Scientist: The target is the coil containing protein from Pontosvirinae: MVKQEIQLSKKYVTKAHNAEQAGHKFELLFPQFKRMRMRKTCALTGLPMTRENSTIDRLDNRLGYLPANSAGVRNDVNQLKGQMEKLVSQTPDVEWEHILRMVQRTMKAIKEQEHDNA

The starting nanobody, numbered sequentially, is: QVQLQESGGGLVQAGGSLRLSCTVSGRTSSTIEEGWFRQAAGKGREFVAAMEGDGGNTYHTDSVKGRFTISKDSAKNTMYLQMNSLKPEDTAVYYCAHESIIWYRGGFYRITNWGQGTQVTVSS

Backbone model:
Amino acid sequence: MVKQEIQLSKKYVTKAHNAEQAGHKFELLFPQFKRMRMRKTCALTGLPMTRENSTIDRLDNRLGYLPANSAGVRNDVNQLKGQMEKLVSQTPDVEWEHILRMVQRTMKAIKEQEHDNA
Amino acid sequence: QVQLQESGGGLVQAGGSLRLSCTVSGRTSSTIEEGWFRQAAGKGREFVAAMEGDGGNTYHTDSVKGRFTISKDSAKNTMYLQMNSLKPEDTAVYYCAHESIIWYRGGFYRITNWGQGTQVTVSS
């Protein structure tokens, strides 16, 4: 109860400090930060998460922690997102639009196979 | 093109109850939460309550905790705000909201869609 609020408050101050040290604006209010950290589902995937395995992600990594640019996500999803961003940036002429199209086409093929096997 | 339609607002005496409804159409897999905000005359729009998708949390702002309850009926695509023990301070236009995260041009982007609003007036 009080112990959890103190822990969240310490994380809030630490996150704000680390963002400023990295040159990122930090404009989250504590209630916004708390709601993002207390989510039971990852905002990017819908997969279950806990306070222990979650973080706050900057959705566009060129911007800071603004309310519209922040979401509560699972740590491993955030790491995967970071790796994907790196790979896309290193692959000439491939943009996120092409990754989305590739995934959509793959999912359609999987659904058609499942339908045929049912 | 998520579309939201509120209903259930009106005039009620202090201590009374109302249930607001919000029918949401056009949802995609990118939905992260849905909820209610309110805006009193001359003030900014403030958060009231929200719910994550299935299996997730619900949230209520402190001033309505214990009095307001957010819920949904997935079969009817309808979200509800049950408002009990209403006070004159609850007088506002209530908006339902839908939030999603979409991929666009090198990143993820959070999008909020709003209903038209429904007036709730609580008389003393």

Colleague: All structures and outcomes here are computed, not measured, and real binding may differ.

Scientist: What does Y59F/I101T/G107K/R110S do to the nanobody? Tyr59 rests on target Arg35, Ile101 on target Ala43, Leu44 and Leu59, and Arg110 on target Ala68. Gly107 has no regular partner.

Colleague: It scores far below the starting design, which remains the template, and cannot be placed reliably. Polar threonine may suit Ile101's hydrophobic patch poorly, though any of the mutations could be responsible.

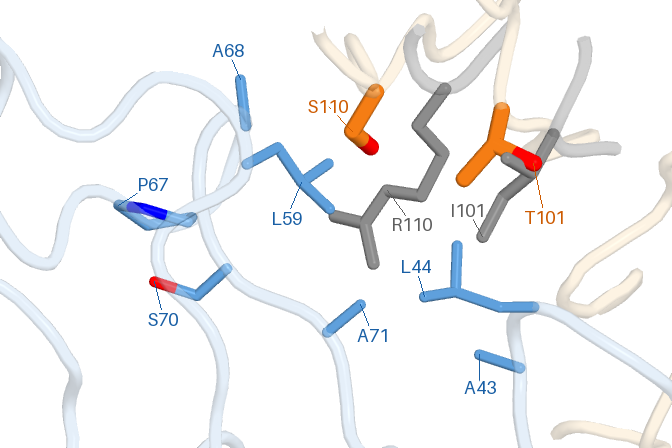
R110S and I101T near target Ala43, Leu44, Leu59 and Ala68, with old side chains gray, new ones orange and target residues blue. Dashes in these pictures mark polar contacts in a single prediction; only those that persist from model to model count as bonds in the text.

Scientist: And S30G/E34M/W103L? Of these, only Trp103 reaches the target, grazing its Trp96.

Colleague: That is far inferior by the score, with no dependable pose. Such sparse contacts do not explain it.

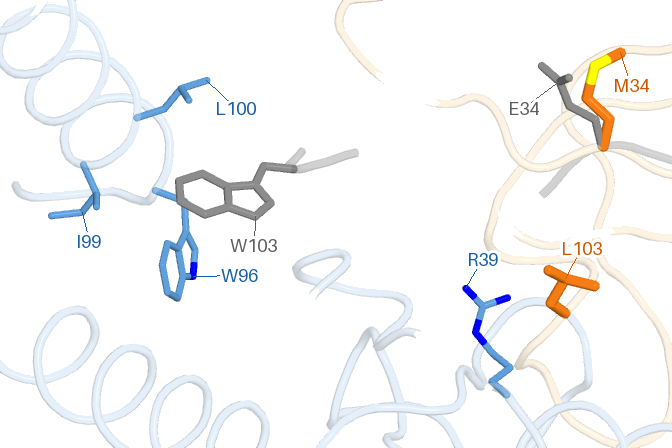
W103L and E34M overlaid on the template's pose, with target Arg39 and Trp96.

Scientist: What about E33Y/Y59R? Glu33 forms a salt bridge with target Arg39, and Tyr59 lies against target Arg35.

Colleague: The modelled interaction gets much weaker, and the placement is uncertain. Removing an acid and adding a base beside target arginines probably makes a poor charge match.

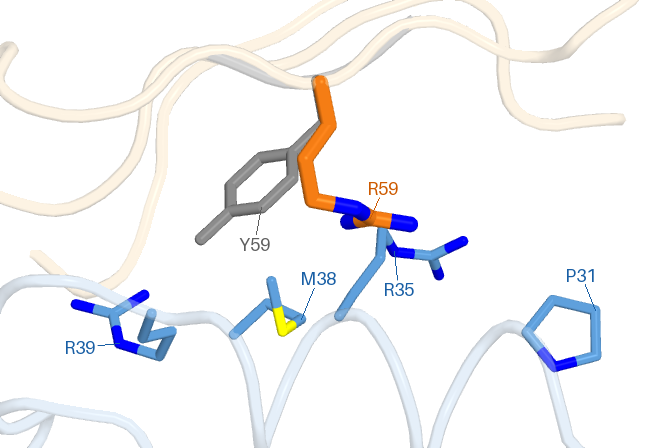
Y59R overlaid on the template's pose, with target Arg35, Met38 and Arg39.

Scientist: Suppose Y59R comes in Y59R/G106Y/G107A/R110K. Besides the contacts with target Arg35 and Ala68, this involves Gly106, which brushes target Trp96, and the unengaged Gly107.

Colleague: It comes out far behind in the prediction, without a settled pose. Repulsion from target Arg35 is again plausible, but replacing neighboring glycines could also reshape CDR3.

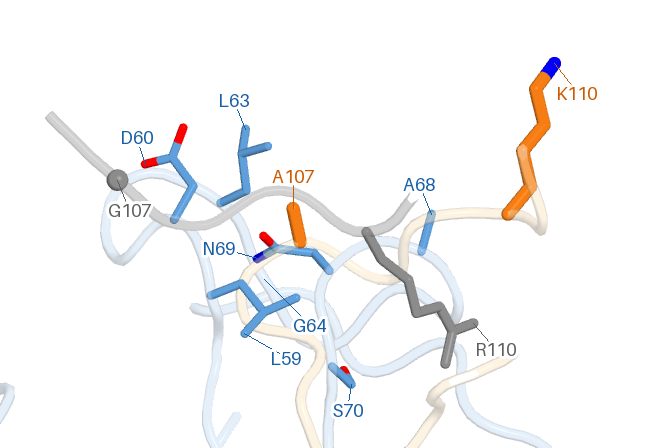
R110K and G107A overlaid on the template's pose, with target Leu59, Asp60 and Ala68.

Scientist: How does G53V/G55S/F108L fare? Gly53 has no lasting contact, Gly55 skims target Lys40 and Thr41, and Phe108 sits against target Leu44, Leu59 and Lys81.

Colleague: It is predicted to be beneficial and becomes the template. Leu108 keeps only target Leu59, Ser55 grazes target Thr41, and Val53 stays unengaged. Binder Asp54 now meets target Thr41 and Gly46, and binder Glu52 packs against target Lys40, although binder Ile32 and Asn57 each lose a hydrogen bond. Replacing the flexible glycines may settle CDR2, but no mutation is isolated.

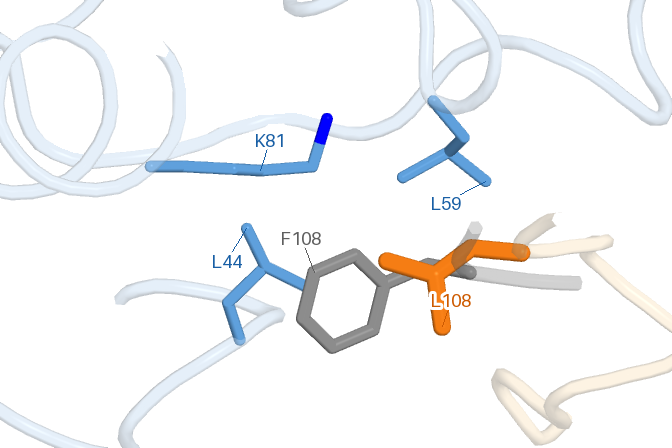
F108L with target Leu44, Leu59 and Lys81.

Scientist: Then E52D/D54A/I101P/Y109S? Glu52 lies along target Arg39 and hydrogen-bonds to target Lys40 and Thr41. Asp54 has its new contacts, Ile101 its hydrophobic patch, and Tyr109 brushes target Leu59 and Ala68.

Colleague: This scores far below the template, and no trustworthy complex emerges. Aspartate keeps the charge but may be too short for those hydrogen bonds, while proline could distort CDR3.

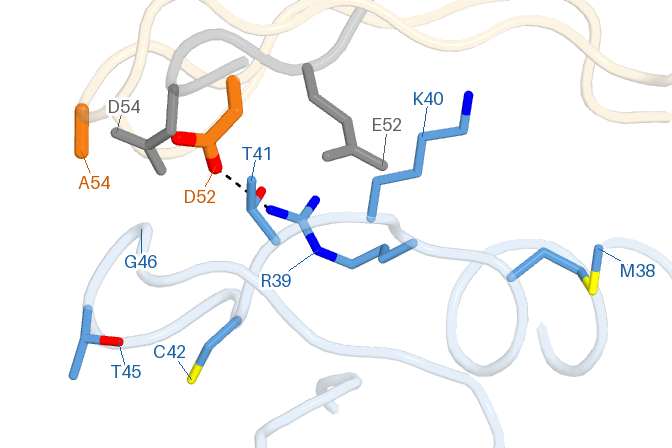
E52D and D54A with target Arg39, Lys40, Thr41 and Gly46.

Scientist: What happens with S30N/T31V/Y104E/G107A? None of those residues touches the target consistently.

Colleague: It is superior by the score, so all four mutations carry forward. Ala107 now rests on target Asp60, the others remain unengaged, and binder Asp62 gains a salt bridge with target Lys34. The added methyl group and extra negative charge may both help, though G107A also appeared in a design that fell behind.

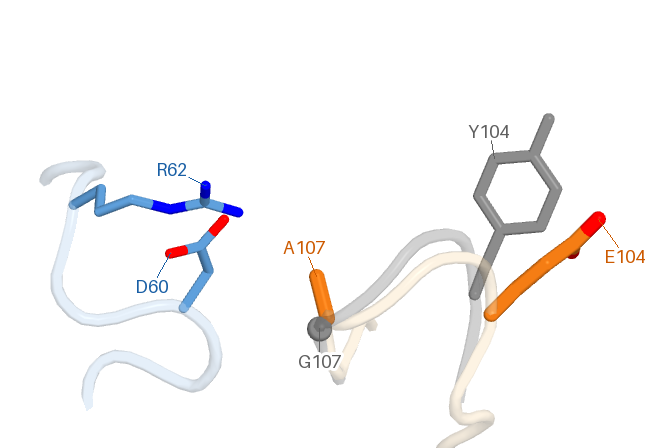
G107A and Y104E with target Asp60 and Arg62.

Scientist: And I32R/I101N? Both isoleucines touch target Ala43, and Ile101 also covers target Leu44 and Leu59.

Colleague: The pair is predicted to be strongly deleterious, leaving the pose unresolved. Charged and polar groups probably give up hydrophobic packing and are costly to bury here.

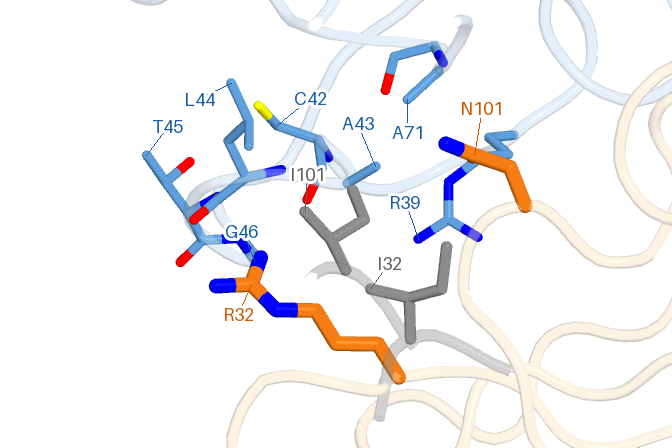
I101N and I32R overlaid on the template's pose, with target Arg39, Ala43 and Leu44.

Scientist: What of E33L/N57Y? In this template Glu33 pairs with target Arg35 as well as Arg39, and Asn57 leans on target Lys40.

Colleague: The modelled interaction weakens sharply, with no reliable placement. Leucine, like tyrosine earlier, cannot balance the arginines' charge, although N57Y may contribute.

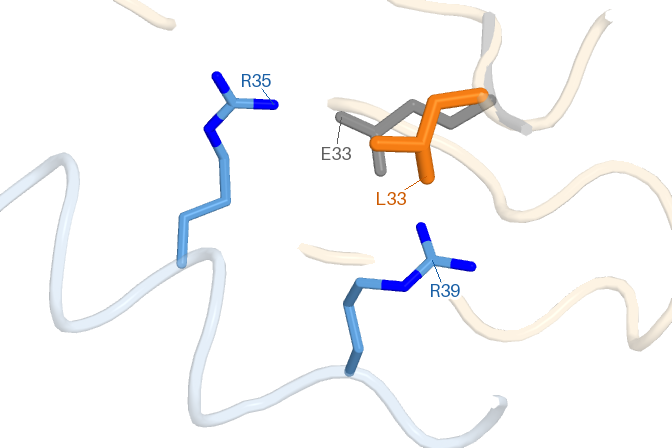
E33L overlaid on the template's pose, with target Arg35 and Arg39.

Scientist: How about I32W/E52T? Ile32 contacts target Ala43, and Glu52 now has a salt bridge to target Arg39 alongside its hydrogen bonds.

Colleague: It comes out far behind in the prediction, and its position is unclear. Threonine lacks glutamate's reach and charge, and tryptophan may crowd the site.

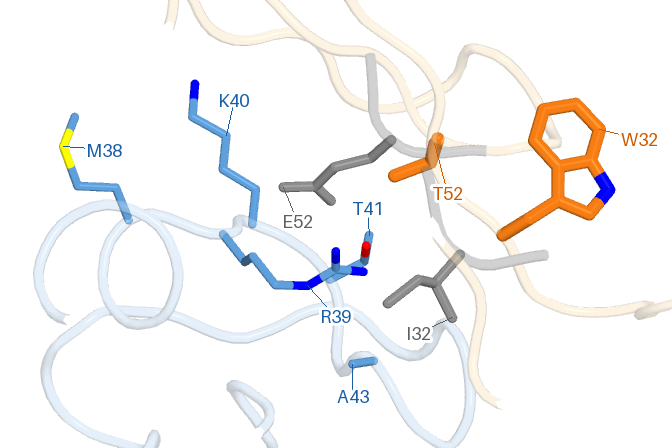
E52T and I32W with target Arg39, Lys40, Thr41 and Ala43.

Scientist: Take I32S/D54T/E99W/A107Q. Ile32 meets target Ala43, Asp54 target Thr41 and Gly46, and Ala107 target Asp60. Binder Glu99 forms a salt bridge with target Arg35.

Colleague: It is inferior by the score, though less drastically. Ser32 and Thr54 disengage, Trp99 only grazes target Arg35, and binder Arg110 loses a backbone hydrogen bond to target Ala68. Gln107 keeps its contact and bonds to the backbone of target Leu59, while binder Val31 reaches target Ala43, Thr45 and Gly46. Those gains apparently cannot offset the lost salt bridge and packing.

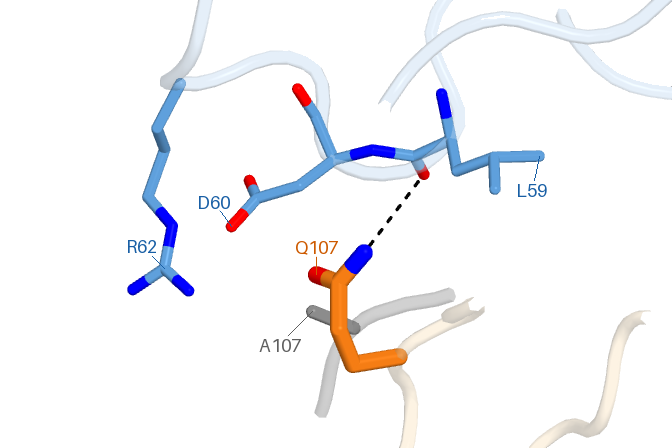
A107Q with target Leu59, Asp60 and Arg62.

Scientist: What does W103F/Y109K do? Trp103 now packs against target Trp96, while Tyr109 lightly touches target Leu59 and Ala68.

Colleague: It scores above the template and replaces it. Phe103 keeps the aromatic contact, and Lys109 stays as peripheral as the tyrosine. Binder Tyr59 loses contact with target Met38, and binder Ile101 with target Leu59, so the contacts leave the gain unexplained.

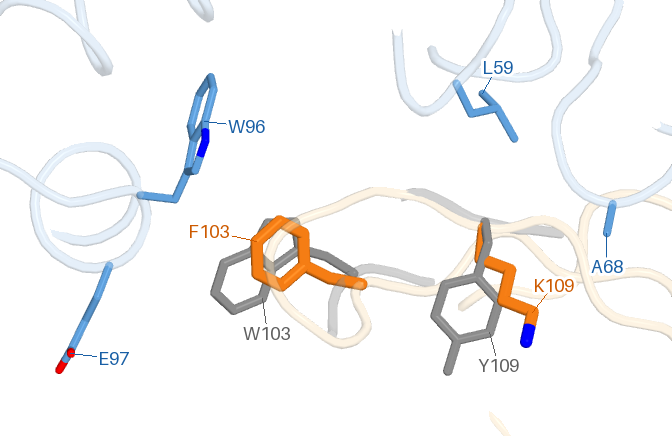
W103F and Y109K with target Leu59, Ala68 and Trp96.

Scientist: And E33D/E52P/F103T/R110P? The glutamates hold the target arginines, and Phe103 meets target Trp96. Arg110 hydrogen-bonds to the backbone of target Ala68 and Ser70, despite lying near the like charge of target Arg35.

Colleague: It is predicted to be highly deleterious, and no pose is convincing. Proline has neither a carboxylate for position 52 nor a backbone NH for position 110. The shorter acid and lost ring may add to the cost.

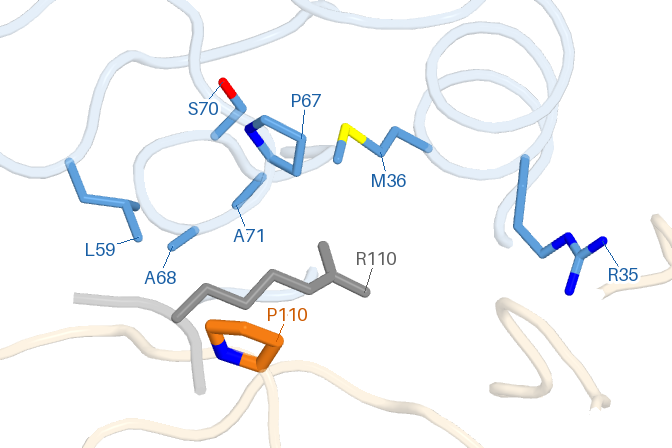
R110P with target Arg35, Ala68 and Ser70.

Scientist: What about E52Q/S55N/N57Y/R110W? Glu52 and Arg110 have those same partners, Ser55 skims target Thr41, and Asn57 touches target Lys40.

Colleague: It scores far below the template. Gln52 keeps some hydrogen bonds but loses the salt bridge, while Asn55 and Tyr57 retain the old contacts. Trp110 keeps target Ala68 and reaches target Ala71, but drops the bond to target Ser70. Binder Arg105 gains a backbone hydrogen bond with target Arg62, and binder Ile101 leaves target Ala43 and Leu44. The lost charge pair and hydrophobic packing are likely causes.

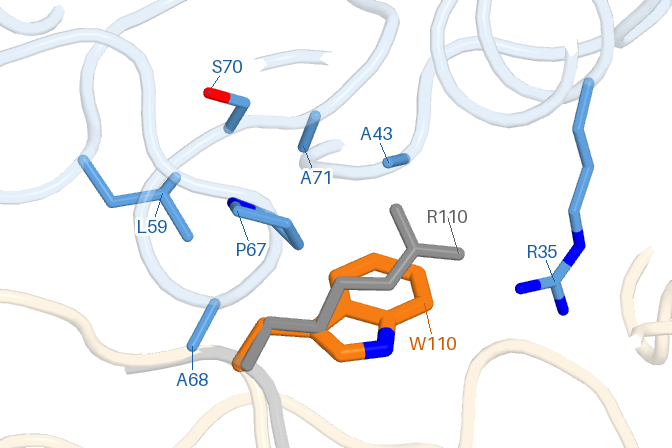
R110W with target Arg35, Ala68, Ser70 and Ala71.

Scientist: And E52A/R105L/K109M/R110I? Alongside the bonds from Glu52 and Arg110, Arg105 brushes target Arg62, and Lys109 target Leu59 and Ala68.

Colleague: The modelled interaction gets far weaker, with no credible placement. Alanine and isoleucine cannot make side-chain hydrogen bonds, which probably matters more than the peripheral changes.

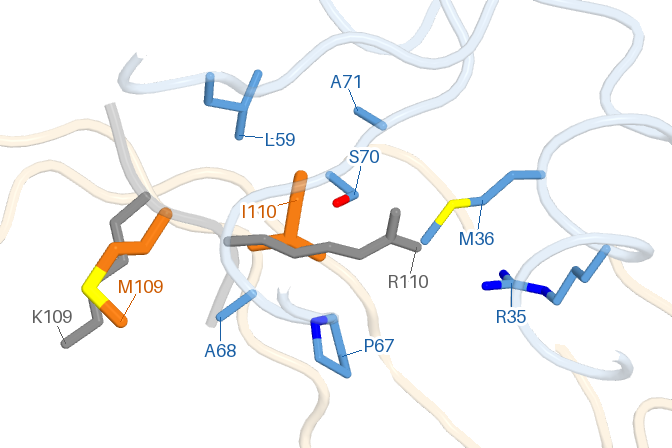
R110I and K109M with target Arg35, Leu59, Ala68 and Ser70.

Scientist: Which design is best overall?

Colleague: The one combining G53V/G55S/F108L, S30N/T31V/Y104E/G107A and W103F/Y109K. It is far superior to the start by the score, with a moderately confident predicted interface: QVQLQESGGGLVQAGGSLRLSCTVSGRTSNVIEEGWFRQAAGKGREFVAAMEVDSGNTYHTDSVKGRFTISKDSAKNTMYLQMNSLKPEDTAVYYCAHESIIFERGALKRITNWGQGTQVTVSS

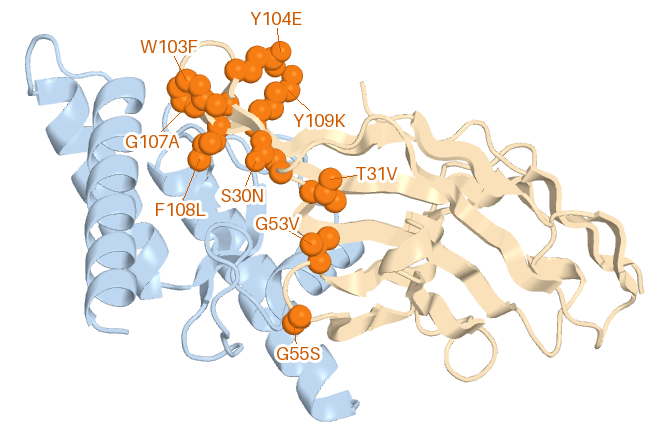
The final complex, with the target pale blue, the binder pale orange and side chains that differ from the start as orange spheres.

Scientist: So what does this target want from a binder?

Colleague: The predictions favor acids facing its basic stretch: binder Glu33, Glu52 and Glu99 against target Arg35 and Arg39, and binder Asp62 against target Lys34. Position 52 seems to need both glutamate's length and its charge, since it also hydrogen-bonds to target Lys40 and Thr41. Binder Asp54 and Asn57 flank that site, and binder Phe47 and Tyr59 lie against target Arg35.

They also favor aliphatic side chains at binder positions 32, 101 and 108, covering target Ala43, Leu44 and Leu59. Binder Phe103 supplies a ring for target Trp96, Ala107 a small contact with target Asp60, and Arg110 hydrogen bonds to the target backbone at Ala68 and Ser70.

They argue against removing or shortening the interface glutamates, putting arginine at binder position 59, making the isoleucines polar, or replacing Arg110. The gains come from mutating peripheral residues and trimming aromatic ones. Because mutations always come in groups, each individual preference remains an inference.